One isoleucine stands out on the target, a DUF2513 domain-containing protein from Paenibacillaceae. It sits in a loop, where three side chains from the first helix of a 68-residue minibinder converge on it.

Target: MKRNMEIVIEIAKAIEERTSEQRFLEFIILDDKYDHDIVQYQLKLMWKANLIEAMDISSMDGEEYLPGDLTWAGHEFLDAARNDNVVERAKGMAKEKGFEFASLPFDLAKDLLVHAAKGWFGLE

Starting binder: SGMSREALLKKRLRNVNRAARRLRKEENRLADLLAAGEKASPEEVREARREVAEADAELQKREEELAQ

Folding the sequences together gives this model.
Amino acid sequence: MKRNMEIVIEIAKAIEERTSEQRFLEFIILDDKYDHDIVQYQLKLMWKANLIEAMDISSMDGEEYLPGDLTWAGHEFLDAARNDNVVERAKGMAKEKGFEFASLPFDLAKDLLVHAAKGWFGLE
Amino acid sequence: SGMSREALLKKRLRNVNRAARRLRKEENRLADLLAAGEKASPEEVREARREVAEADAELQKREEELAQ
Repeated sequence: MKRNMEIVIEIAKAIEERTSEQRFLEFIILDDKYDHDIVQYQLKLMWKANLIEAMDISSMDGEEYLPGDLTWAGHEFLDAARNDNVVERAKGMAKEKGFEFASLPFDLAKDLLVHAAKGWFGLE
Repeated sequence: SGMSREALLKKRLRNVNRAARRLRKEENRLADLLAAGEKASPEEVREARREVAEADAELQKREEELAQ
């Protein structure tokens, strides 16, 4: 299964918008839009990249993760990723070095987005 | 004790998660049928409502188990 940045962004948005003060039932459900296993793989990557808190509730029947809140890094990532000017800046930076942004390892793509956000806002 | 507290908690969380996904799936199917208006047969709508009610009851059962 492959990393999918568009699905990662949708998951992060859903976590940001879904607050639960009471129940685990407000976990992310994207099964109508994406295959269940694909979504679980993105959750695993986001958890391992420290973008979200999560609980591993996997069984012999498959991997399953219960996402918690975005971390601070998760919020920074989402803010950068939904700013079209920041995203285009990050793509341009990758292209100047001979890479397609979509082909970058996840951690590098994440760091490049955060770096591009700093450049866009004049924080360099 | 046969199953650890952690394993039991994880099993109950998976059960709630699965039931919630089923309920949402059935609710989306009902919503699609209602949006189709007169093109959806009354029998299809009744069955979809029945399936939503069944999924909701299953979710409530799994939530009660989790709370124990």

All structures and binding outcomes here come from computation, with nothing measured. Each candidate is compared with the parent sequence, the best design so far. Residues belong to the binder unless identified as the target's.

## Candidate 1: Lys10Pro/Glu63Met

Lys10, on the first helix, rests against that isoleucine, target Ile57, and hydrogen-bonds to the backbone of target Asp56. Glu63, on the second helix, forms a salt bridge with target Arg23. Together the edits diminish predicted binding, leaving no reliable pose. Proline may distort the helix, though methionine also gives up a charge pair.

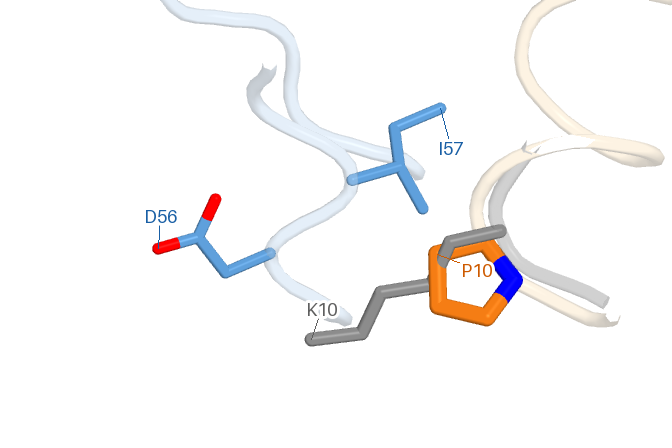
Lys10Pro near target Asp56 and Ile57, with the old side chain gray, the new one orange and target residues blue. Throughout, dashed lines are the polar contacts of just the one model drawn; the description keeps to bonds found in a majority of the models.

## Candidate 2: Lys10Met/Leu13Trp

Lys10 changes along with Leu13, which nestles against target Ile57 and Leu66. Versus the parent sequence, the variant is predicted to bind much more weakly, and its placement is uncertain. Methionine cannot make lysine's hydrogen bond, and tryptophan may be too bulky.

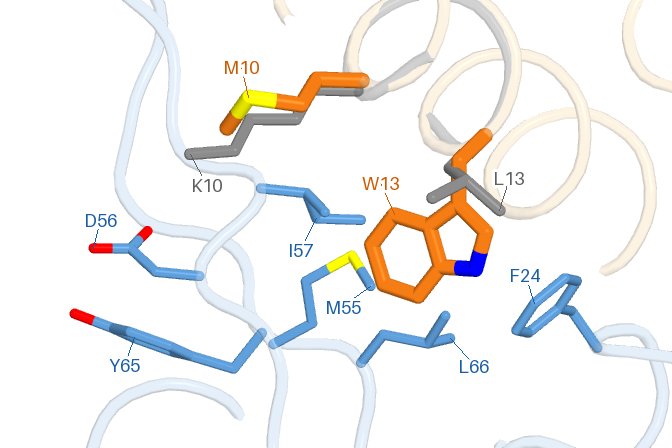
Lys10Met/Leu13Trp laid onto the parent's pose, near target Asp56, Ile57 and Leu66.

## Candidate 3: Leu13Arg/Arg14Tyr

Next to Leu13 and its hydrophobic contacts, Arg14 lies along target Ile57 and Ser59 and hydrogen-bonds to the former's backbone. Set against the parent sequence, the variant has inferior modelled binding and no dependable pose. A charge among nonpolar groups could be costly, as could losing arginine's grip on the loop.

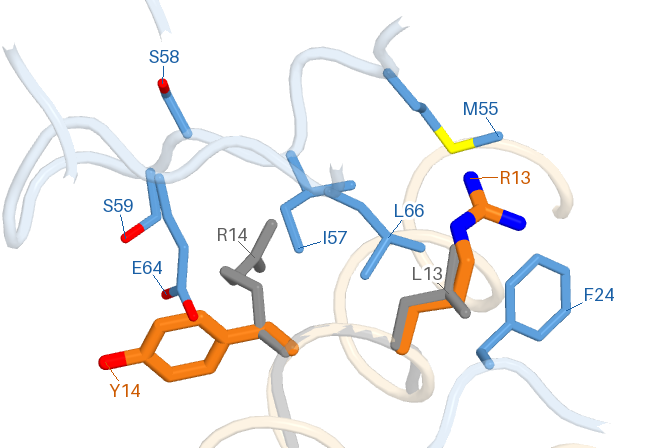
Leu13Arg/Arg14Tyr laid onto the parent's pose, near target Ile57, Ser59 and Leu66.

## Candidate 4: Leu59Val/Glu63Asp

Leu59 has no lasting contact with the target, while Glu63 pairs with target Arg23. If both are shortened, binding is expected to stay about the same. Neither new residue holds a contact, suggesting that the salt bridge is dispensable.

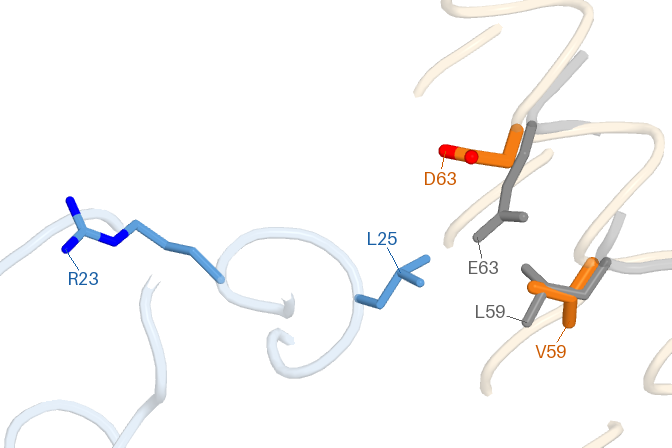
Leu59Val/Glu63Asp near target Arg23 and Leu25.

## Candidate 5: Lys10Met/Leu59Thr

These edits replace the lysine that reaches the target's Asp56 backbone and a leucine with no regular partner. Predicted binding is far down on the parent sequence, with no trustworthy pose. The lost lysine is the likelier cause, although threonine could also unsettle the second helix.

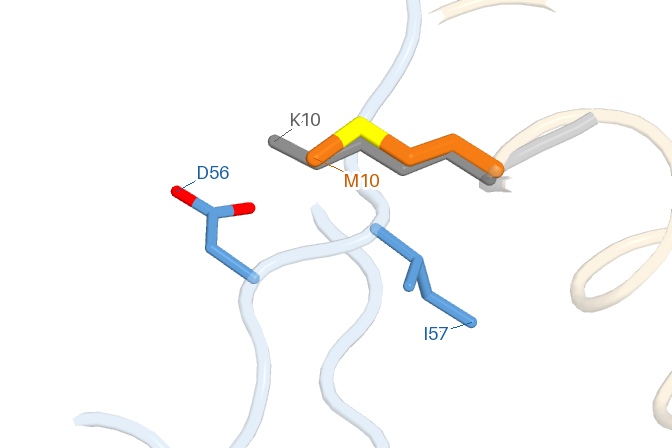
Lys10Met laid onto the parent's pose, beside target Asp56 and Ile57.

## Candidate 6: Leu13Thr

Here the leucine against target Ile57 and Leu66 is examined alone. Threonine diminishes computed binding and leaves the pose unresolved. It is probably too short and polar to cover this hydrophobic patch.

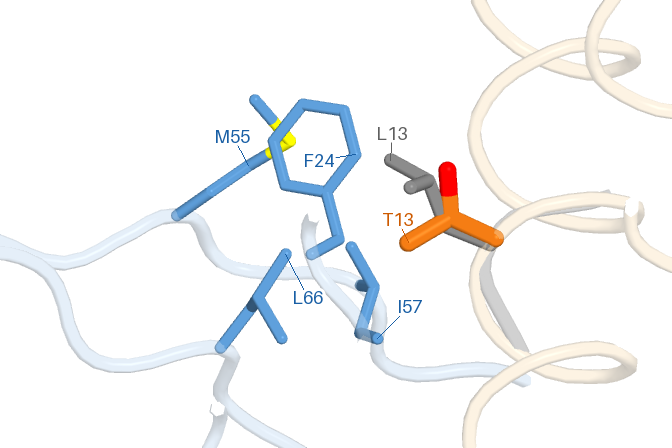
Leu13Thr laid onto the parent's pose, near target Phe24, Met55, Ile57 and Leu66.

## Candidate 7: Arg21Gln

Arg21 leans on target His36 and forms salt bridges with target Asp31 and Glu64. The glutamine variant is predicted to bind more weakly than the parent sequence, and it finds no convincing position. Glutamine can hydrogen-bond, so the missing charge or reach is probably what matters.

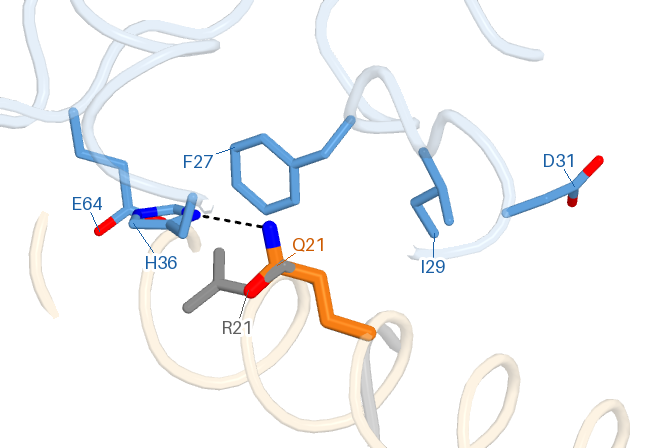
Arg21Gln near target Asp31, His36 and Glu64.

## Candidate 8: Lys10Met/Arg24Lys

The loop-contacting Lys10 is replaced together with Arg24, which sits near a like charge, target Arg18. Modelled binding proves far inferior to the parent's, and the pose is unclear. Lys10Met is never tested alone, but steep predicted losses with three different partners point toward it.

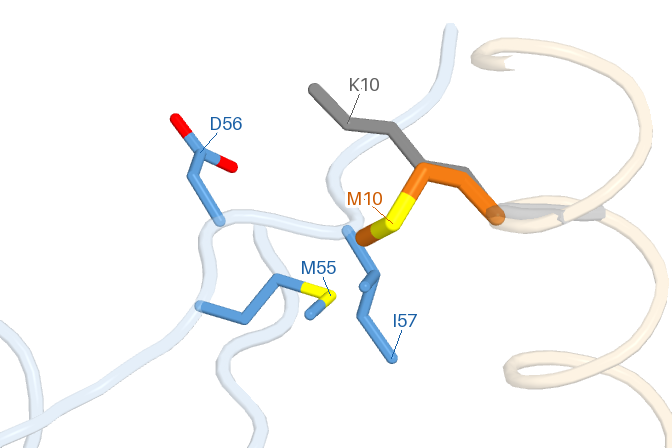
Lys10Met laid onto the parent's pose, near target Met55, Asp56 and Ile57.

## Candidate 9: Arg14Leu/Leu66Phe

Arg14 holds the target's Ile57 backbone, while the binder's Leu66 has no consistent contact. With these edits, binding is expected to weaken sharply, and no firm pose emerges. Leucine's side chain cannot donate a hydrogen bond, a plausible cause, though the phenylalanine may contribute.

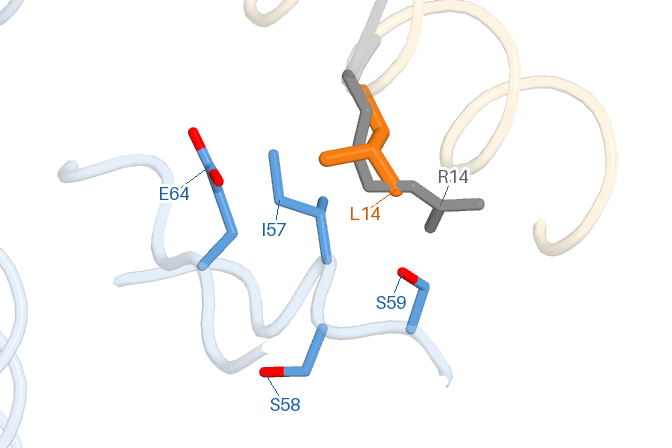
Arg14Leu beside target Ile57, Ser58, Ser59 and Glu64.

## Candidate 10: Val16Ala/Asn17Ala

Val16 touches target Leu25, and Asn17 hydrogen-bonds to target Glu64. With alanine at both positions, predicted binding is up, and this becomes the parent sequence.

The binder shifts. Both alanines meet target Phe24, while Ala20, Leu23 and Arg24 gain contact with target Leu25, and Lys10 slips off target Ile57. Smaller side chains may let the helix settle onto this hydrophobic surface, and alanine also favors helices. The two edits' shares cannot be separated.

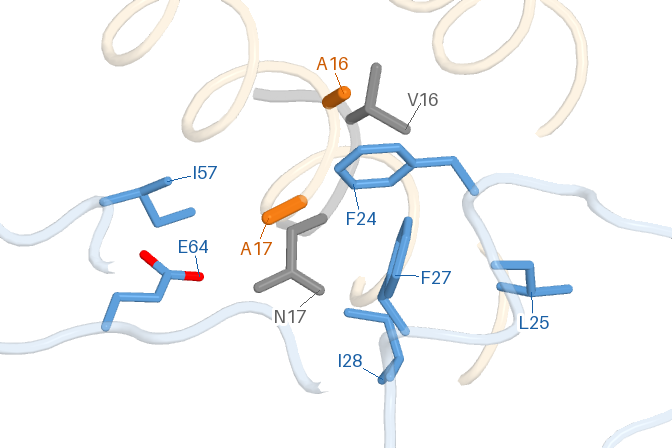
Val16Ala/Asn17Ala near target Phe24, Leu25 and Glu64.

## Candidate 11: Leu13Gln/Ala20Ile

Leu13 now touches target Phe24, Ile57 and Leu66, and Ala20 lies against target Leu25 and Ile28. The edits greatly diminish predicted binding, and no credible pose remains. Glutamine brings a polar group to a greasy patch, while isoleucine may crowd a close fit.

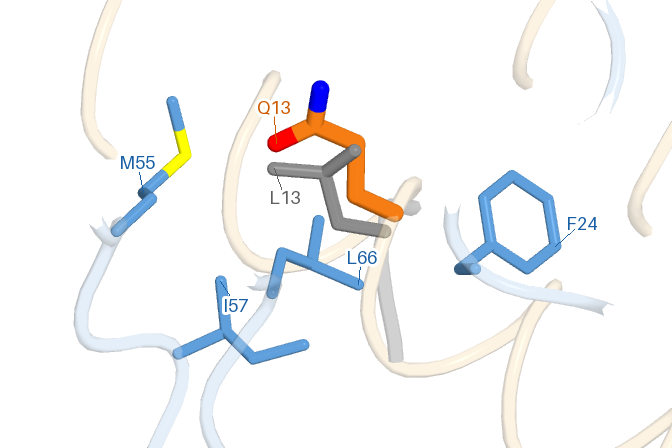
Leu13Gln near target Phe24, Met55, Ile57 and Leu66.

## Candidate 12: Leu13Met/Leu66Ile

Leu13 changes together with the binder's Leu66, which in this pose also touches target Phe24. The variant is predicted to bind more tightly and takes over as the parent sequence.

Met13 keeps leucine's three partners and adds target Met55. Ile66 stays on target Phe24, and Lys10 regains target Ile57. A flexible, nonpolar chain plausibly suits position 13 better than the bulky or polar alternatives, though Ile66 may share the credit.

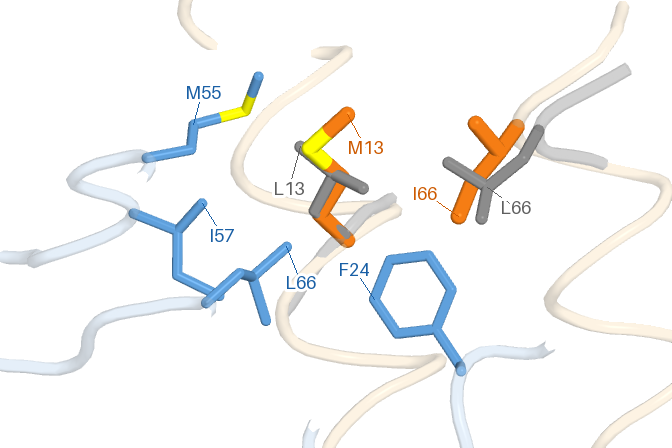
Leu13Met/Leu66Ile with target Phe24, Met55, Ile57 and Leu66.

## Candidate 13: Ala17Pro/Gln60Glu

Ala17 rests on target Phe24, and Gln60 only grazes target Arg23. Against the parent sequence, the variant's computed binding is far inferior.

Pro17 still touches target Phe24, and Glu60 has no regular partner. Met13 loses target Phe24 and Ile57, and Lys10 loses its backbone hydrogen bond. A proline distorting the helix would explain this, though it is not tested alone.

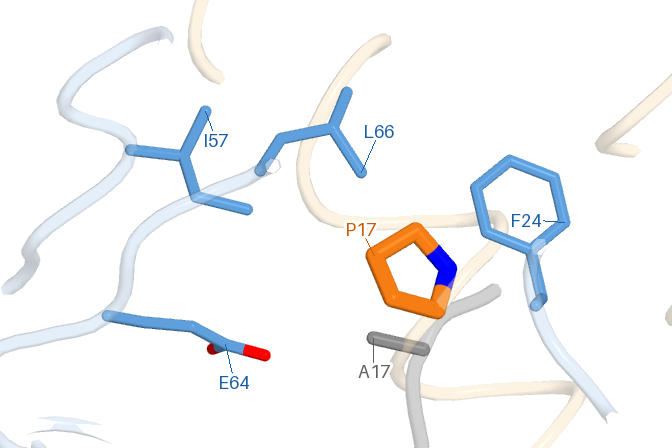
Ala17Pro near target Phe24, Ile57, Glu64 and Leu66.

## Candidate 14: Ala17Tyr

Ala17's only partner is target Phe24. If tyrosine is introduced, binding is expected to improve, and the edit joins the parent sequence.

The ring reaches target Phe27, Ile28, His36, Ile57 and Leu66, apparently filling a largely hydrophobic pocket that alanine leaves open. Lys10 trades its hydrogen bond to target Asp56 for one to the backbone of target Ser58, which Arg14 now bonds to as well. Met13 gives up target Ile57, and Ala20 gives up target Ile28.

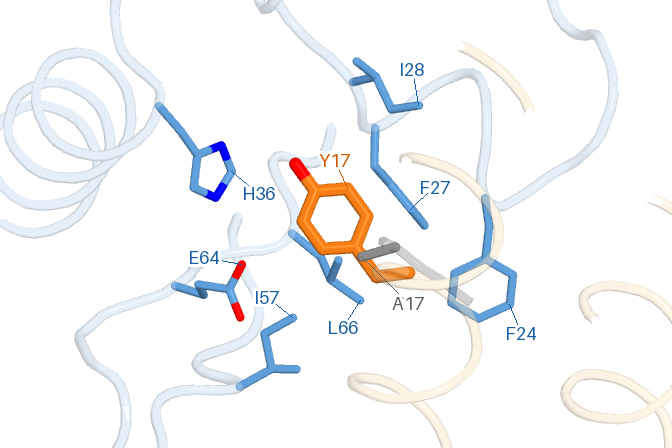
Ala17Tyr among target Phe27, Ile28, His36, Ile57 and Leu66.

## Candidate 15: Tyr17Asn

This edit swaps the ring in that pocket for the starting residue. Predicted binding falls far below the parent's, with no well-defined pose. A small amide probably leaves the pocket unfilled while bringing polar atoms to a nonpolar surface.

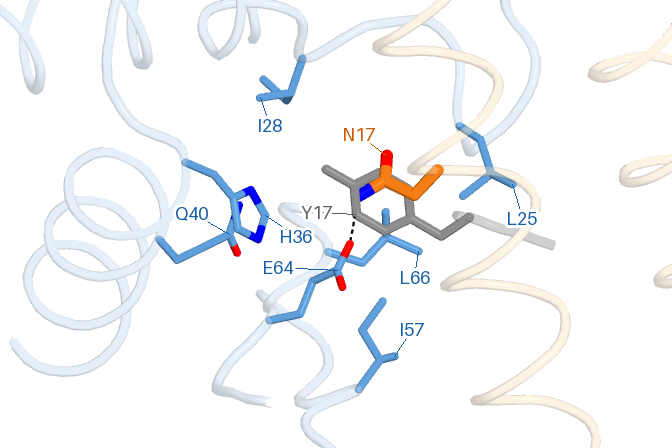
Tyr17Asn near target Ile28, His36, Ile57 and Leu66.

## Candidate 16: Glu63Arg

Here the charge is reversed at Glu63, which now lies against target Phe24. Modelled binding is essentially unaffected, and the parent sequence stays.

Arg63 hydrogen-bonds to the backbone of target Leu25, and Tyr17 to target Gln40, but Lys10 and Arg14 let go of target Ser58. The gains and losses may cancel.

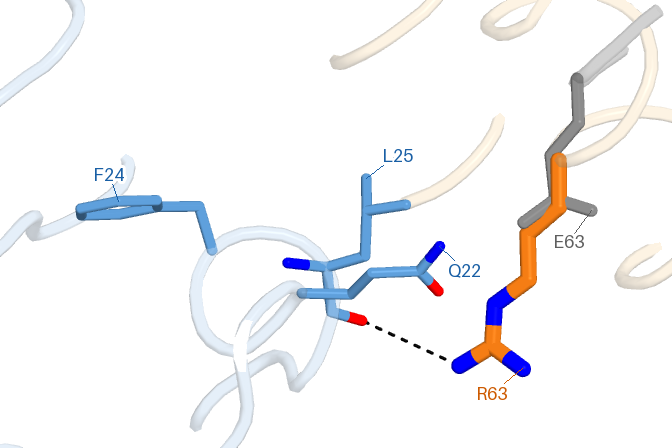
Glu63Arg near target Gln22, Phe24 and Leu25.

## Candidate 17: Arg21Ala/Arg24His

Arg21 forms a salt bridge with target Asp31, hydrogen-bonds to target His36 and touches target Ile28. Arg24 lies across target Leu25 and Ile28. The variant is predicted to bind far more weakly than the parent sequence.

Ala21 keeps only target Ile28, which His24 also touches while hydrogen-bonding to target Asp32. Ala20, Leu23 and position 24 all lose target Leu25. Candidate 7 suggests that removing Arg21 explains at least part of the drop.

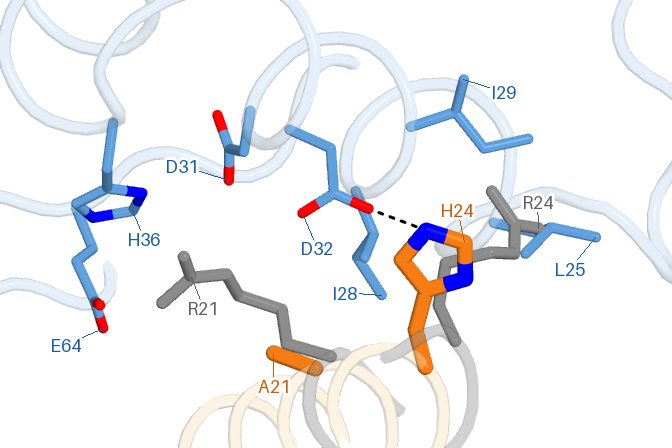
Arg21Ala/Arg24His near target Leu25, Ile28, Asp31, Asp32 and His36.

## Candidate 18: Leu23Arg

Leu23 sits against target Leu25. The variant's computed binding is about level with the parent's, so the edit is not kept.

Arginine preserves that contact and hydrogen-bonds to target Gln22, while Arg24 loses target Leu25. Its long nonpolar stem can probably stand in for leucine.

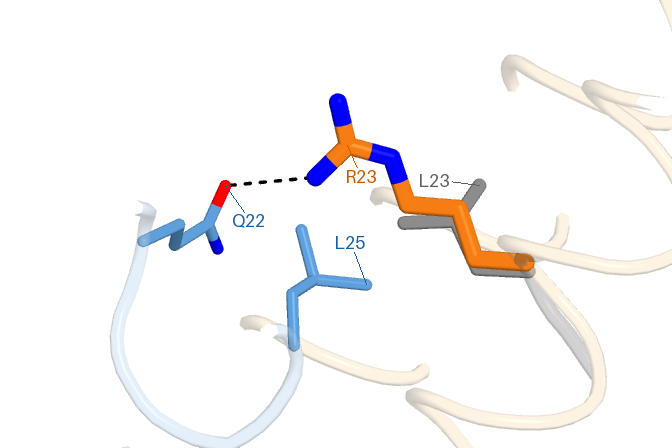
Leu23Arg beside target Gln22 and Leu25.

## Candidate 19: Arg14Lys/Leu59Ile

Arg14 hydrogen-bonds to the backbone of target Ile57 and Ser58, while Leu59 merely brushes target Gln22 and Phe24. With these edits, binding is expected to weaken.

Lys14 bonds instead to target Ser59 and the backbone of target Gly62, and Ile59 makes no lasting contact. Arg18 also loses its hydrogen bond to target Ser59 and its salt bridge with target Glu64. Charge alone seems insufficient at position 14, where arginine's broad tip may matter, though Ile59 could play a part.

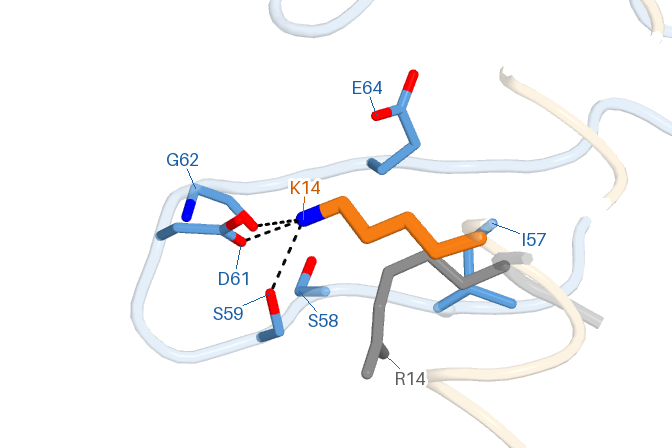
Arg14Lys near target Ile57, Ser58, Ser59, Gly62 and Glu64.

## What the target wants

The best design is candidate 14, carrying Leu13Met/Val16Ala/Asn17Tyr/Leu66Ile. It is predicted to bind far better than the starting binder, with a confidently modelled interface.

Final binder: SGMSREALLKKRMRNAYRAARRLRKEENRLADLLAAGEKASPEEVREARREVAEADAELQKREEEIAQ

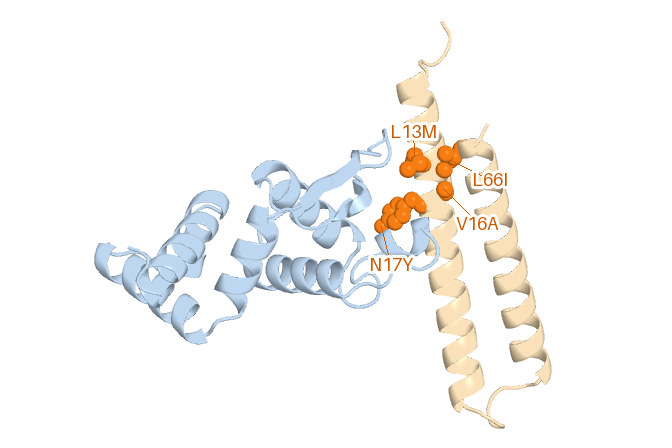
The final complex, with the target pale blue, the binder pale orange and side chains that differ from the start as orange spheres.

The predictions favor a first helix with a hydrophobic center. The clearest preference is tyrosine at position 17, amid target Phe27, Ile28, His36, Ile57 and Leu66. Position 13 suits a flexible nonpolar residue, with methionine covering target Phe24, Met55 and Leu66. Small residues at 16 and 20 lie close to target Phe24 and Leu25, though neither position is tested alone.

Around that center, the predictions favor long, positive side chains. Lys10 and Arg14 hold the backbone of the target's Ile57 loop, and Arg21 pairs with target Asp31. Arg18, never edited, pairs with target Asp61 and Glu64. Positions 23 and 63 appear tolerant, and Ile66 adds a nonpolar contact with target Phe24.

They weigh against proline in the first helix, polar or very bulky residues at 13, asparagine at 17, and giving up Lys10, Arg14 or Arg21, although much of that evidence comes from paired edits.